Designing an antibody against an Acidilobus DUF2283 protein

The target is a DUF2283 domain-containing protein from Acidilobus.

Target sequence: MQGAGEGYPRKLVIGDINNMWIEYDKQSDTLYIGFSDKEAEESFMLDDGTIVNVSGDELISIVIQNASSRLNL

Starting antibody Fv, numbered sequentially along each chain: VH: QVQLVQSGAEVKKPGASVKVSCKAFGYVFLTDHVHWVRQAPGQGLEWVGWIDPLNGITKYAQKFQGRVTMTRDTSISTAYMELSRLRSDDTAVYYCARERRPRGIRFLDVWGQGTMVTVSS VL: DIQMTQSPSSVSASVGDRVTIACRASQDIDNDLNWYQQRPGKAPQLLIYAASNLHSGVPSRFSGSGSGTDFTLTINSLQPEDFATYYCQQTYDSSPTFGGGTKLEIK

This is the structural model for those sequences.
């Protein structure tokens, strides 16, 4: 995963909060949270398998695997 | 520069298998589905299936169930399609394509150059 | 499976003409329809997504319309480089399918 060597604590910005969207894919049990339509330049995989996609300091999307078991509905 | 680069042309006998590779450049391979679409000579586009590189989950067109296997190697940003028990009507150009899904809207915005697979006696 | 029917299968037109190509879905697919252009010997290229949105870099003479089951691709003021085959694709379900294609020939 690109950028993993820098560690996690850096500030990310959301370019336009009105662009936010959420999609749940039941077949893969994966939740997609989008913040921008831009190409992501880097991805970070967290210890729980969550993917954070960024372009510079801008948050592009978050992908949460096994979402049904990890979220309180 | 976002691009998909496919392996070279293949000539196969009926009954054999073929494995086509699709290497991704310039984007985050892990988060976008890869589709495989084929086109027989003089014919239209036919969807074969997709793979989610994140988790390896696949979906295949019913016509190819049992004969196609899609895999990926995330360490080299490469997707693969293997088609077994080849027959002459599998002769086609096989394309890989990246699926973007902004706002849940899905489209194939980057295509590989295609791999010609010829099945002949 | 959702079946996509394109018409006509081929069309001949002159530079400067307005051309329309139709695509019909076998069921309501909302606006989950894309259009692709394929020039001879080349891979397909995305033109329009979600029925009416031009992909980046696509000339404004291309437009798409429709929703539900009936969709149209329109090329205003046809140019020589528009000689190609055009395909619609539904993305409503997890098994996307293509129309049969429309070959546009320039007189």

All structures and binding effects here are computed predictions that only experiments could confirm.

1. What does heavy-chain R100L+R103Q, both in CDR-H3, do to the starting design? It underperforms badly in silico. Originally, heavy-chain R100 forms a salt bridge with target E39 and hydrogen-bonds to the backbone of target D37. Heavy-chain R103 pairs with target D37, hydrogen-bonds to target N19 and lies against target W21. The mutant cannot be placed reliably on the target. Removing positive charge beside acidic residues is a plausible cause, though neither mutation can be blamed alone.

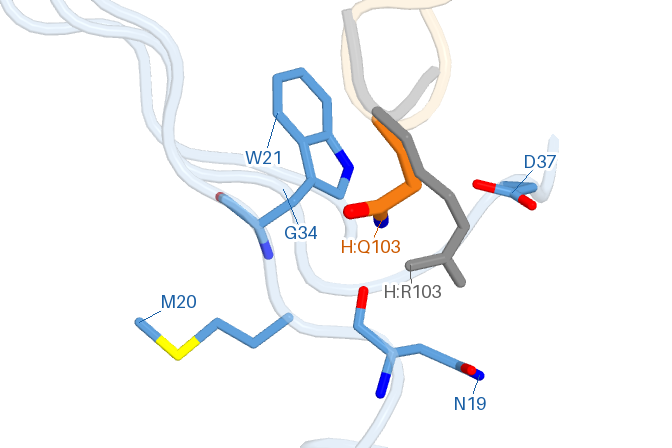
Heavy-chain R103Q, overlaid on the starting pose, with the old side chain gray, the new one orange and target residues including N19, W21 and D37 blue. These views use one predicted model apiece and draw its polar contacts as dashes; the text counts only contacts that most of the models share.

2. How does heavy-chain R103G fare alone? It is expected to hurt severely, and again no dependable binding pose emerges. Glycine has nothing to replace the arginine's contacts with target N19, W21 and D37, and it may also loosen the loop. The starting design remains the current lead.

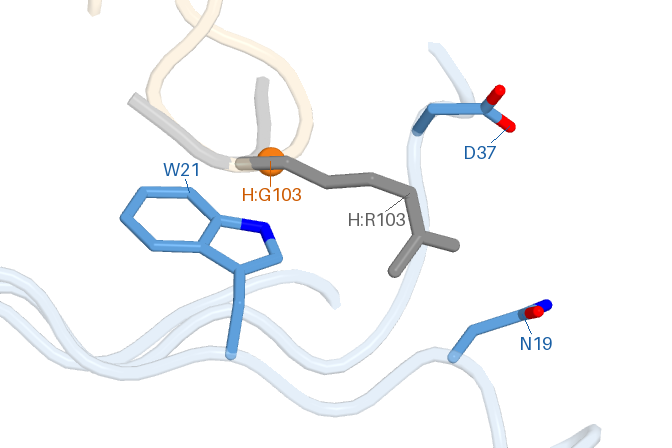
Heavy-chain R103G beside target N19, W21 and D37.

3. What about heavy-chain W50T, in CDR-H2? The predicted result is essentially unchanged. The tryptophan rests against target Q27, whereas the much smaller threonine makes no lasting contact with the target. That contact therefore seems to contribute little in this setting: touching the target does not make a residue essential. The current lead keeps its tryptophan.

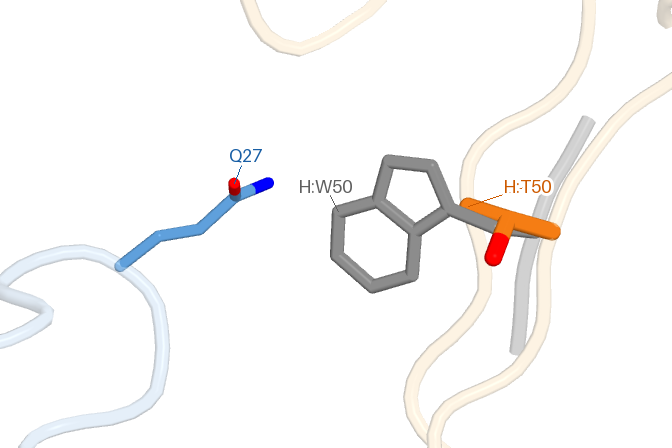
Heavy-chain W50T beside target Q27.

4. What follows from heavy-chain T31N+R100K, in CDR-H1 and CDR-H3? This design outperforms the start in silico and becomes the current lead. Heavy-chain T31 only grazes target I51 and N53, while the asparagine, whose amide can both donate and accept, hydrogen-bonds to target N53. The lysine keeps the positive charge but gives up the arginine's bond to the target D37 backbone and scarcely reaches target E39, which heavy-chain V2 now touches. The new hydrogen bond may outweigh those losses, but the mutations are not tested separately.

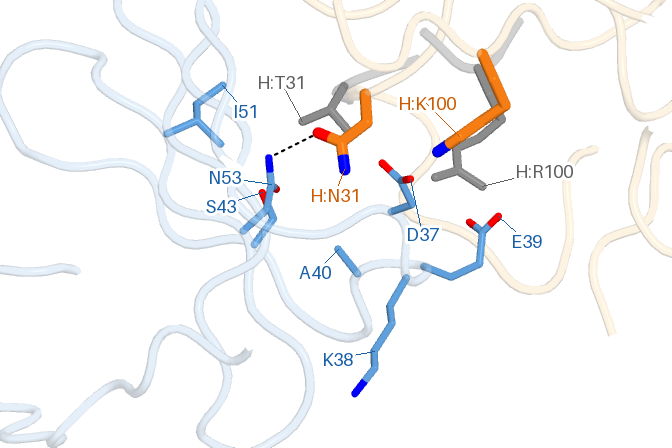
Heavy-chain T31N+R100K with target residues including D37, E39, I51 and N53.

5. Does heavy-chain D52L, in CDR-H2, help or hurt? It is expected to hurt, so the aspartate stays. The aspartate only brushes target Y32, and the leucine makes similarly faint contact with target S28, T30 and Y32. Light-chain S94 gains contact with target Q27, but heavy-chain V2 leaves target E39 and heavy-chain R101 stops packing against target Y32. A hydrophobic side chain may suit these hydroxyl-bearing neighbours poorly and shift the surrounding fit.

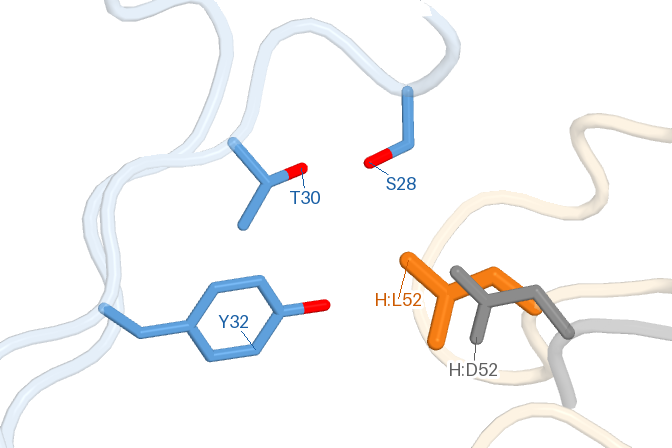
Heavy-chain D52L near target S28, T30 and Y32.

6. What happens with heavy-chain V28Y, in CDR-H1? The mutation is expected to help and joins the current lead. Valine sits against target A40, E42 and S43, whereas tyrosine keeps target S43 and reaches target I51. Because this is the only mutation, the gain belongs to it, probably because the longer aromatic side chain finds a hydrophobic partner.

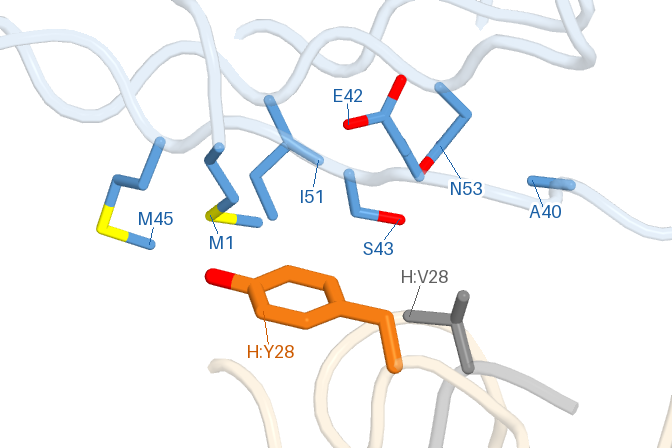
Heavy-chain V28Y with target residues including A40, E42, S43 and I51.

7. How does heavy-chain R103G behave in this updated background? It underperforms the current lead by a wide margin in silico and is dropped. Here the arginine lies against target W21 and forms a salt bridge with target D37, while glycine retains just a glancing contact with the tryptophan. Even without its earlier bonds to target N19, the arginine appears to be an important anchor.

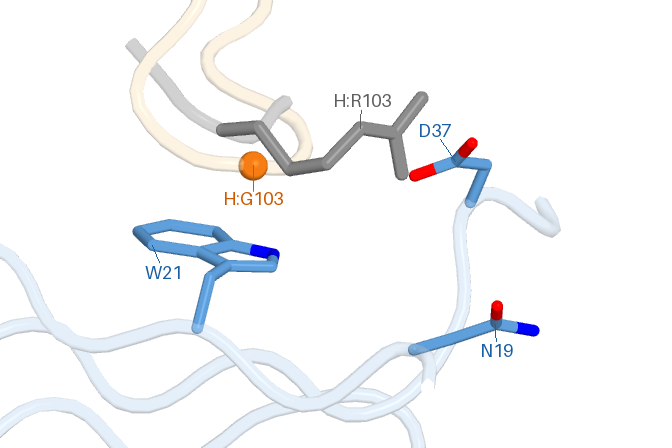
Heavy-chain R103G with target N19, W21 and D37.

8. What is the effect of heavy-chain I57T+R106H, in CDR-H2 and CDR-H3? The pair outperforms the current lead in silico, and both mutations are carried forward. Threonine touches target Q27 and S28 as isoleucine does, but offers these polar residues a more polar surface. Heavy-chain R106 has no stable target contact, whereas the histidine nestles against target E23 and hydrogen-bonds to it. Packing also appears between heavy-chain W50 and target Q27, and between heavy-chain R101 and target W21. Either mutation, or both, could account for the gain.

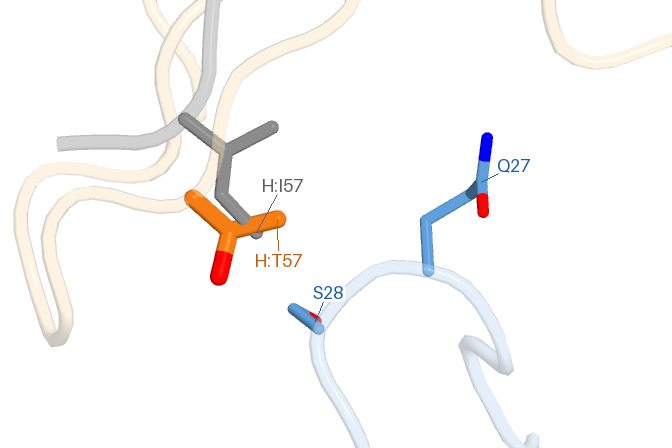
Heavy-chain I57T beside target Q27 and S28.

9. How does heavy-chain N55H+G104I, in the same two loops, compare? It is expected to hurt greatly and is not kept. Heavy-chain N55 hydrogen-bonds to target T30 and the backbone of target S28; histidine touches both but loses the backbone bond. Isoleucine presses against target E23, where glycine only skims target W21 and E23. Meanwhile, heavy-chain W50 and T57 lose target Q27, and heavy-chain R101 loses target W21. Added bulk at one or both sites may push neighbouring residues out of place.

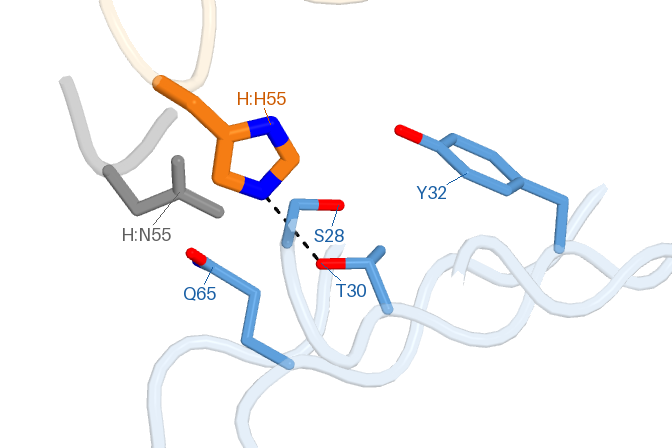
Heavy-chain N55H near target S28, T30, Y32 and Q65.

10. Where does heavy-chain Y28A+L54I, in CDR-H1 and CDR-H2, leave the design? It underperforms in silico, so the current lead stands. Alanine trades the tyrosine's contacts with target S43 and I51 for target A40 and E42, including a backbone-to-backbone hydrogen bond with A40. Isoleucine keeps the leucine's contacts with target I51 and Q65 and adds target V63, while heavy-chain N31 packs against target N53. These additions may not make up for the missing ring, although the isoleucine's different branching could also carry a cost.

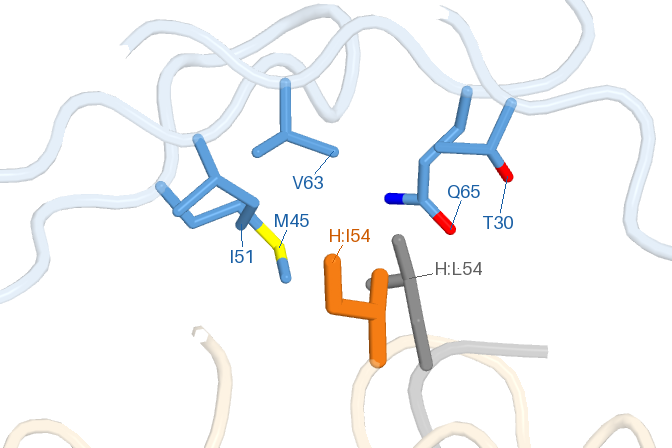
Heavy-chain L54I with target residues including I51, V63 and Q65.

11. What does heavy-chain R103G do now that its loop carries H106? It is expected to hurt, though less drastically than before, and is rejected. The arginine's packing against target W21 and salt bridge with target D37 dwindle to marginal contacts. The added grip on target E23 might cushion the loss, but the contacts do not establish this.

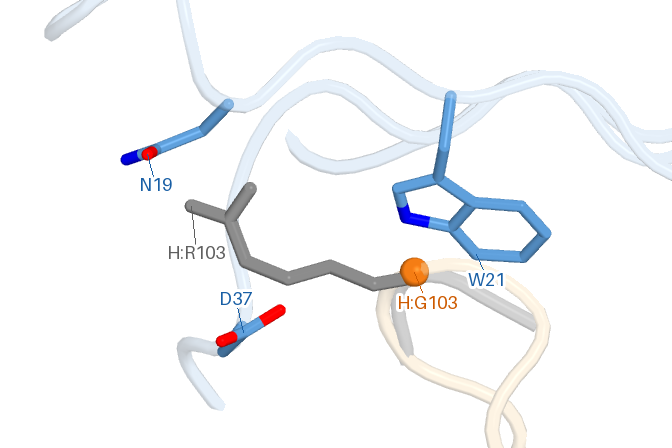
Heavy-chain R103G near target N19, W21 and D37.

12. And what if the replacement is polar, as in heavy-chain R103N? This design also underperforms in silico, and the arginine stays. Asparagine still lies against target W21 but, being short and neutral, cannot form the salt bridge with target D37. This suggests that touching the tryptophan is not enough without the arginine's charge and reach.

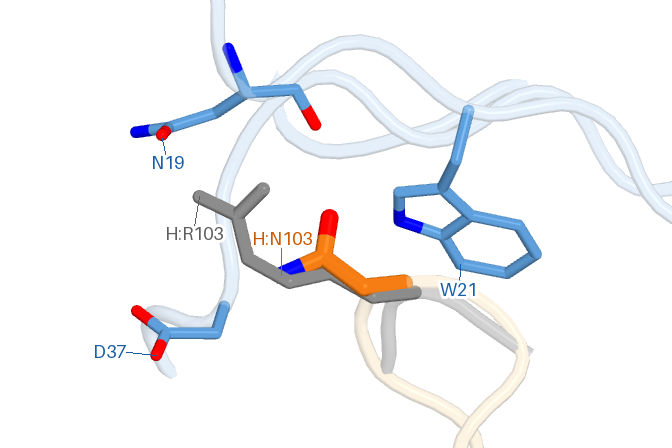
Heavy-chain R103N beside target N19, W21 and D37.

13. How does the design respond to heavy-chain R101K, in CDR-H3? It underperforms sharply in silico, leaving the current lead in place. Arginine packs against target W21, E23 and Y32 and forms salt bridges with target E23 and D25. Lysine holds only target Y32, through packing and a hydrogen bond, and heavy-chain W50 loses target Q27. Charge alone seems insufficient here: arginine's broad, flat guanidinium group can span neighbouring acids and lie against aromatic rings more readily than lysine's compact amine.

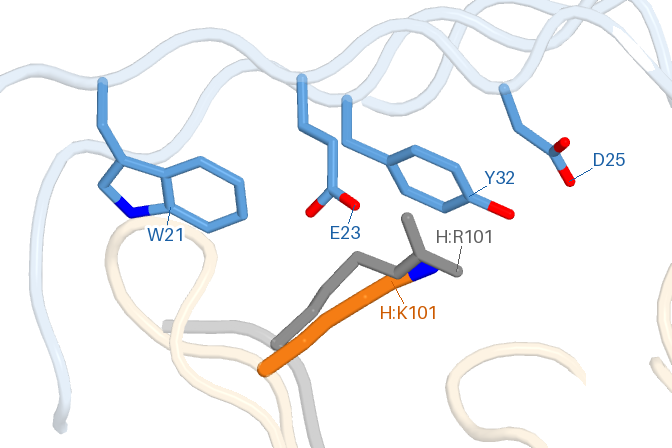
Heavy-chain R101K among target W21, E23, D25 and Y32.

14. What comes of heavy-chain Y28W+L54W? The pair is expected to hurt substantially and is set aside. Heavy-chain W28 keeps target S43 but loses target I51. Heavy-chain W54 adds target M45 to the leucine's partners, target I51 and Q65, and heavy-chain N31 gains a hydrogen bond to target S43. These contacts do not readily explain so large a drop, though the bulky rings may be hard to accommodate.

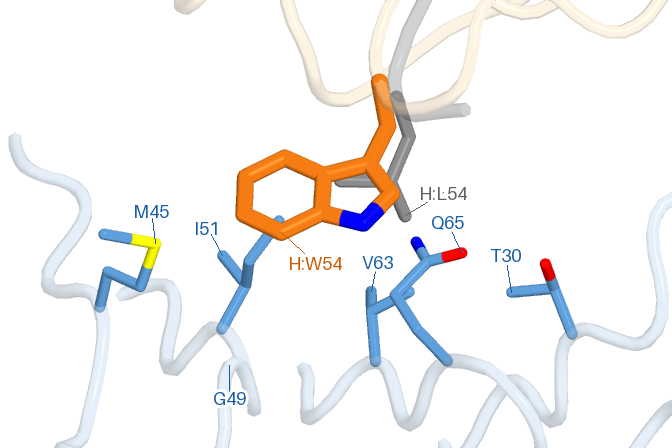
Heavy-chain L54W with target residues including M45, I51 and Q65.

15. How about heavy-chain Y28L+L54Q at the same positions? In silico it underperforms the current lead and is not adopted. Heavy-chain L28 settles against target A40, E41 and E42 instead of S43 and I51. Heavy-chain Q54 keeps target I51 but loses target Q65, while heavy-chain K59 gains contact with target Q27. Poorer hydrophobic cover around target I51 is a reasonable explanation, but each mutation's share is unknown.

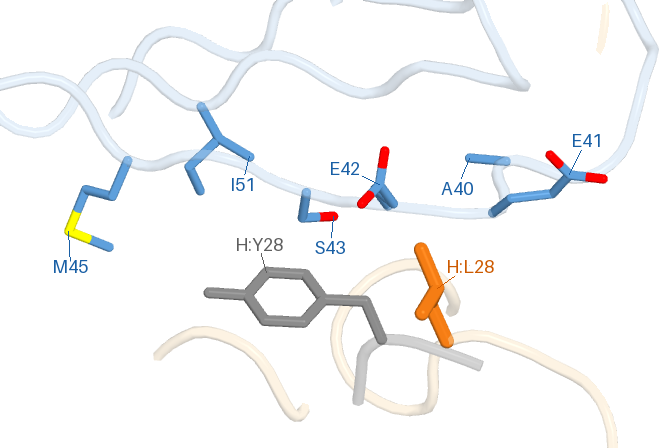
Heavy-chain Y28L with target residues including A40, E41, E42, S43 and I51.

The best overall is design 8, which carries heavy-chain V28Y+T31N+I57T+R100K+R106H. It far outperforms the start in silico, and its interface is predicted with moderate confidence.

Final sequence: VH: QVQLVQSGAEVKKPGASVKVSCKAFGYYFLNDHVHWVRQAPGQGLEWVGWIDPLNGTTKYAQKFQGRVTMTRDTSISTAYMELSRLRSDDTAVYYCAREKRPRGIHFLDVWGQGTMVTVSS VL: DIQMTQSPSSVSASVGDRVTIACRASQDIDNDLNWYQQRPGKAPQLLIYAASNLHSGVPSRFSGSGSGTDFTLTINSLQPEDFATYYCQQTYDSSPTFGGGTKLEIK

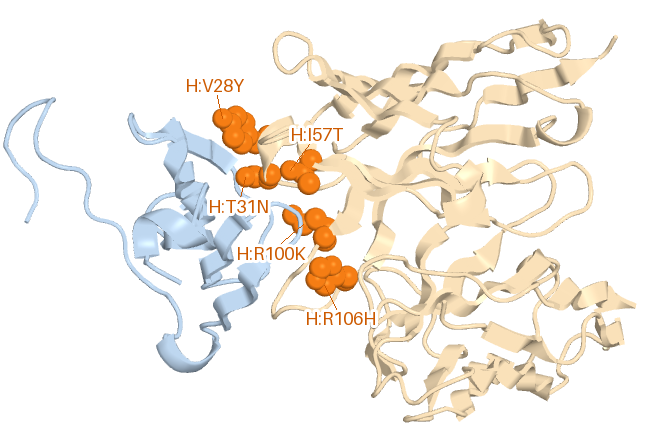
The whole final complex, with the target pale blue, the antibody pale orange and the side chains that differ from the start shown as orange spheres.

The predictions favor a binder that meets this target's acidic and aromatic surface with CDR-H3 arginines: heavy-chain R101 against target W21, E23, D25 and Y32, and heavy-chain R103 against target W21 and D37. Heavy-chain R98, never varied, adds a salt bridge to target E39. Around target I51, they favor tyrosine at heavy-chain 28 alongside leucine at heavy-chain 54, although the leucine is only ever replaced together with the tyrosine.

Elsewhere, the favored side chains are polar hydrogen-bond partners: heavy-chain N31 for target N53, heavy-chain D52 for target S28, heavy-chain N55 for target S28 and T30, and heavy-chain H106 for target E23. The support for heavy-chain N31 with K100, and for heavy-chain T57 with H106, applies to each pair as a whole.

The predictions argue against short, neutral residues at heavy-chain 103, lysine at heavy-chain 101 and leucine at heavy-chain 52. They also disfavor enlarging heavy-chain 55 and 104 together, or placing tryptophans at both heavy-chain 28 and 54, even though those mutations create new contacts.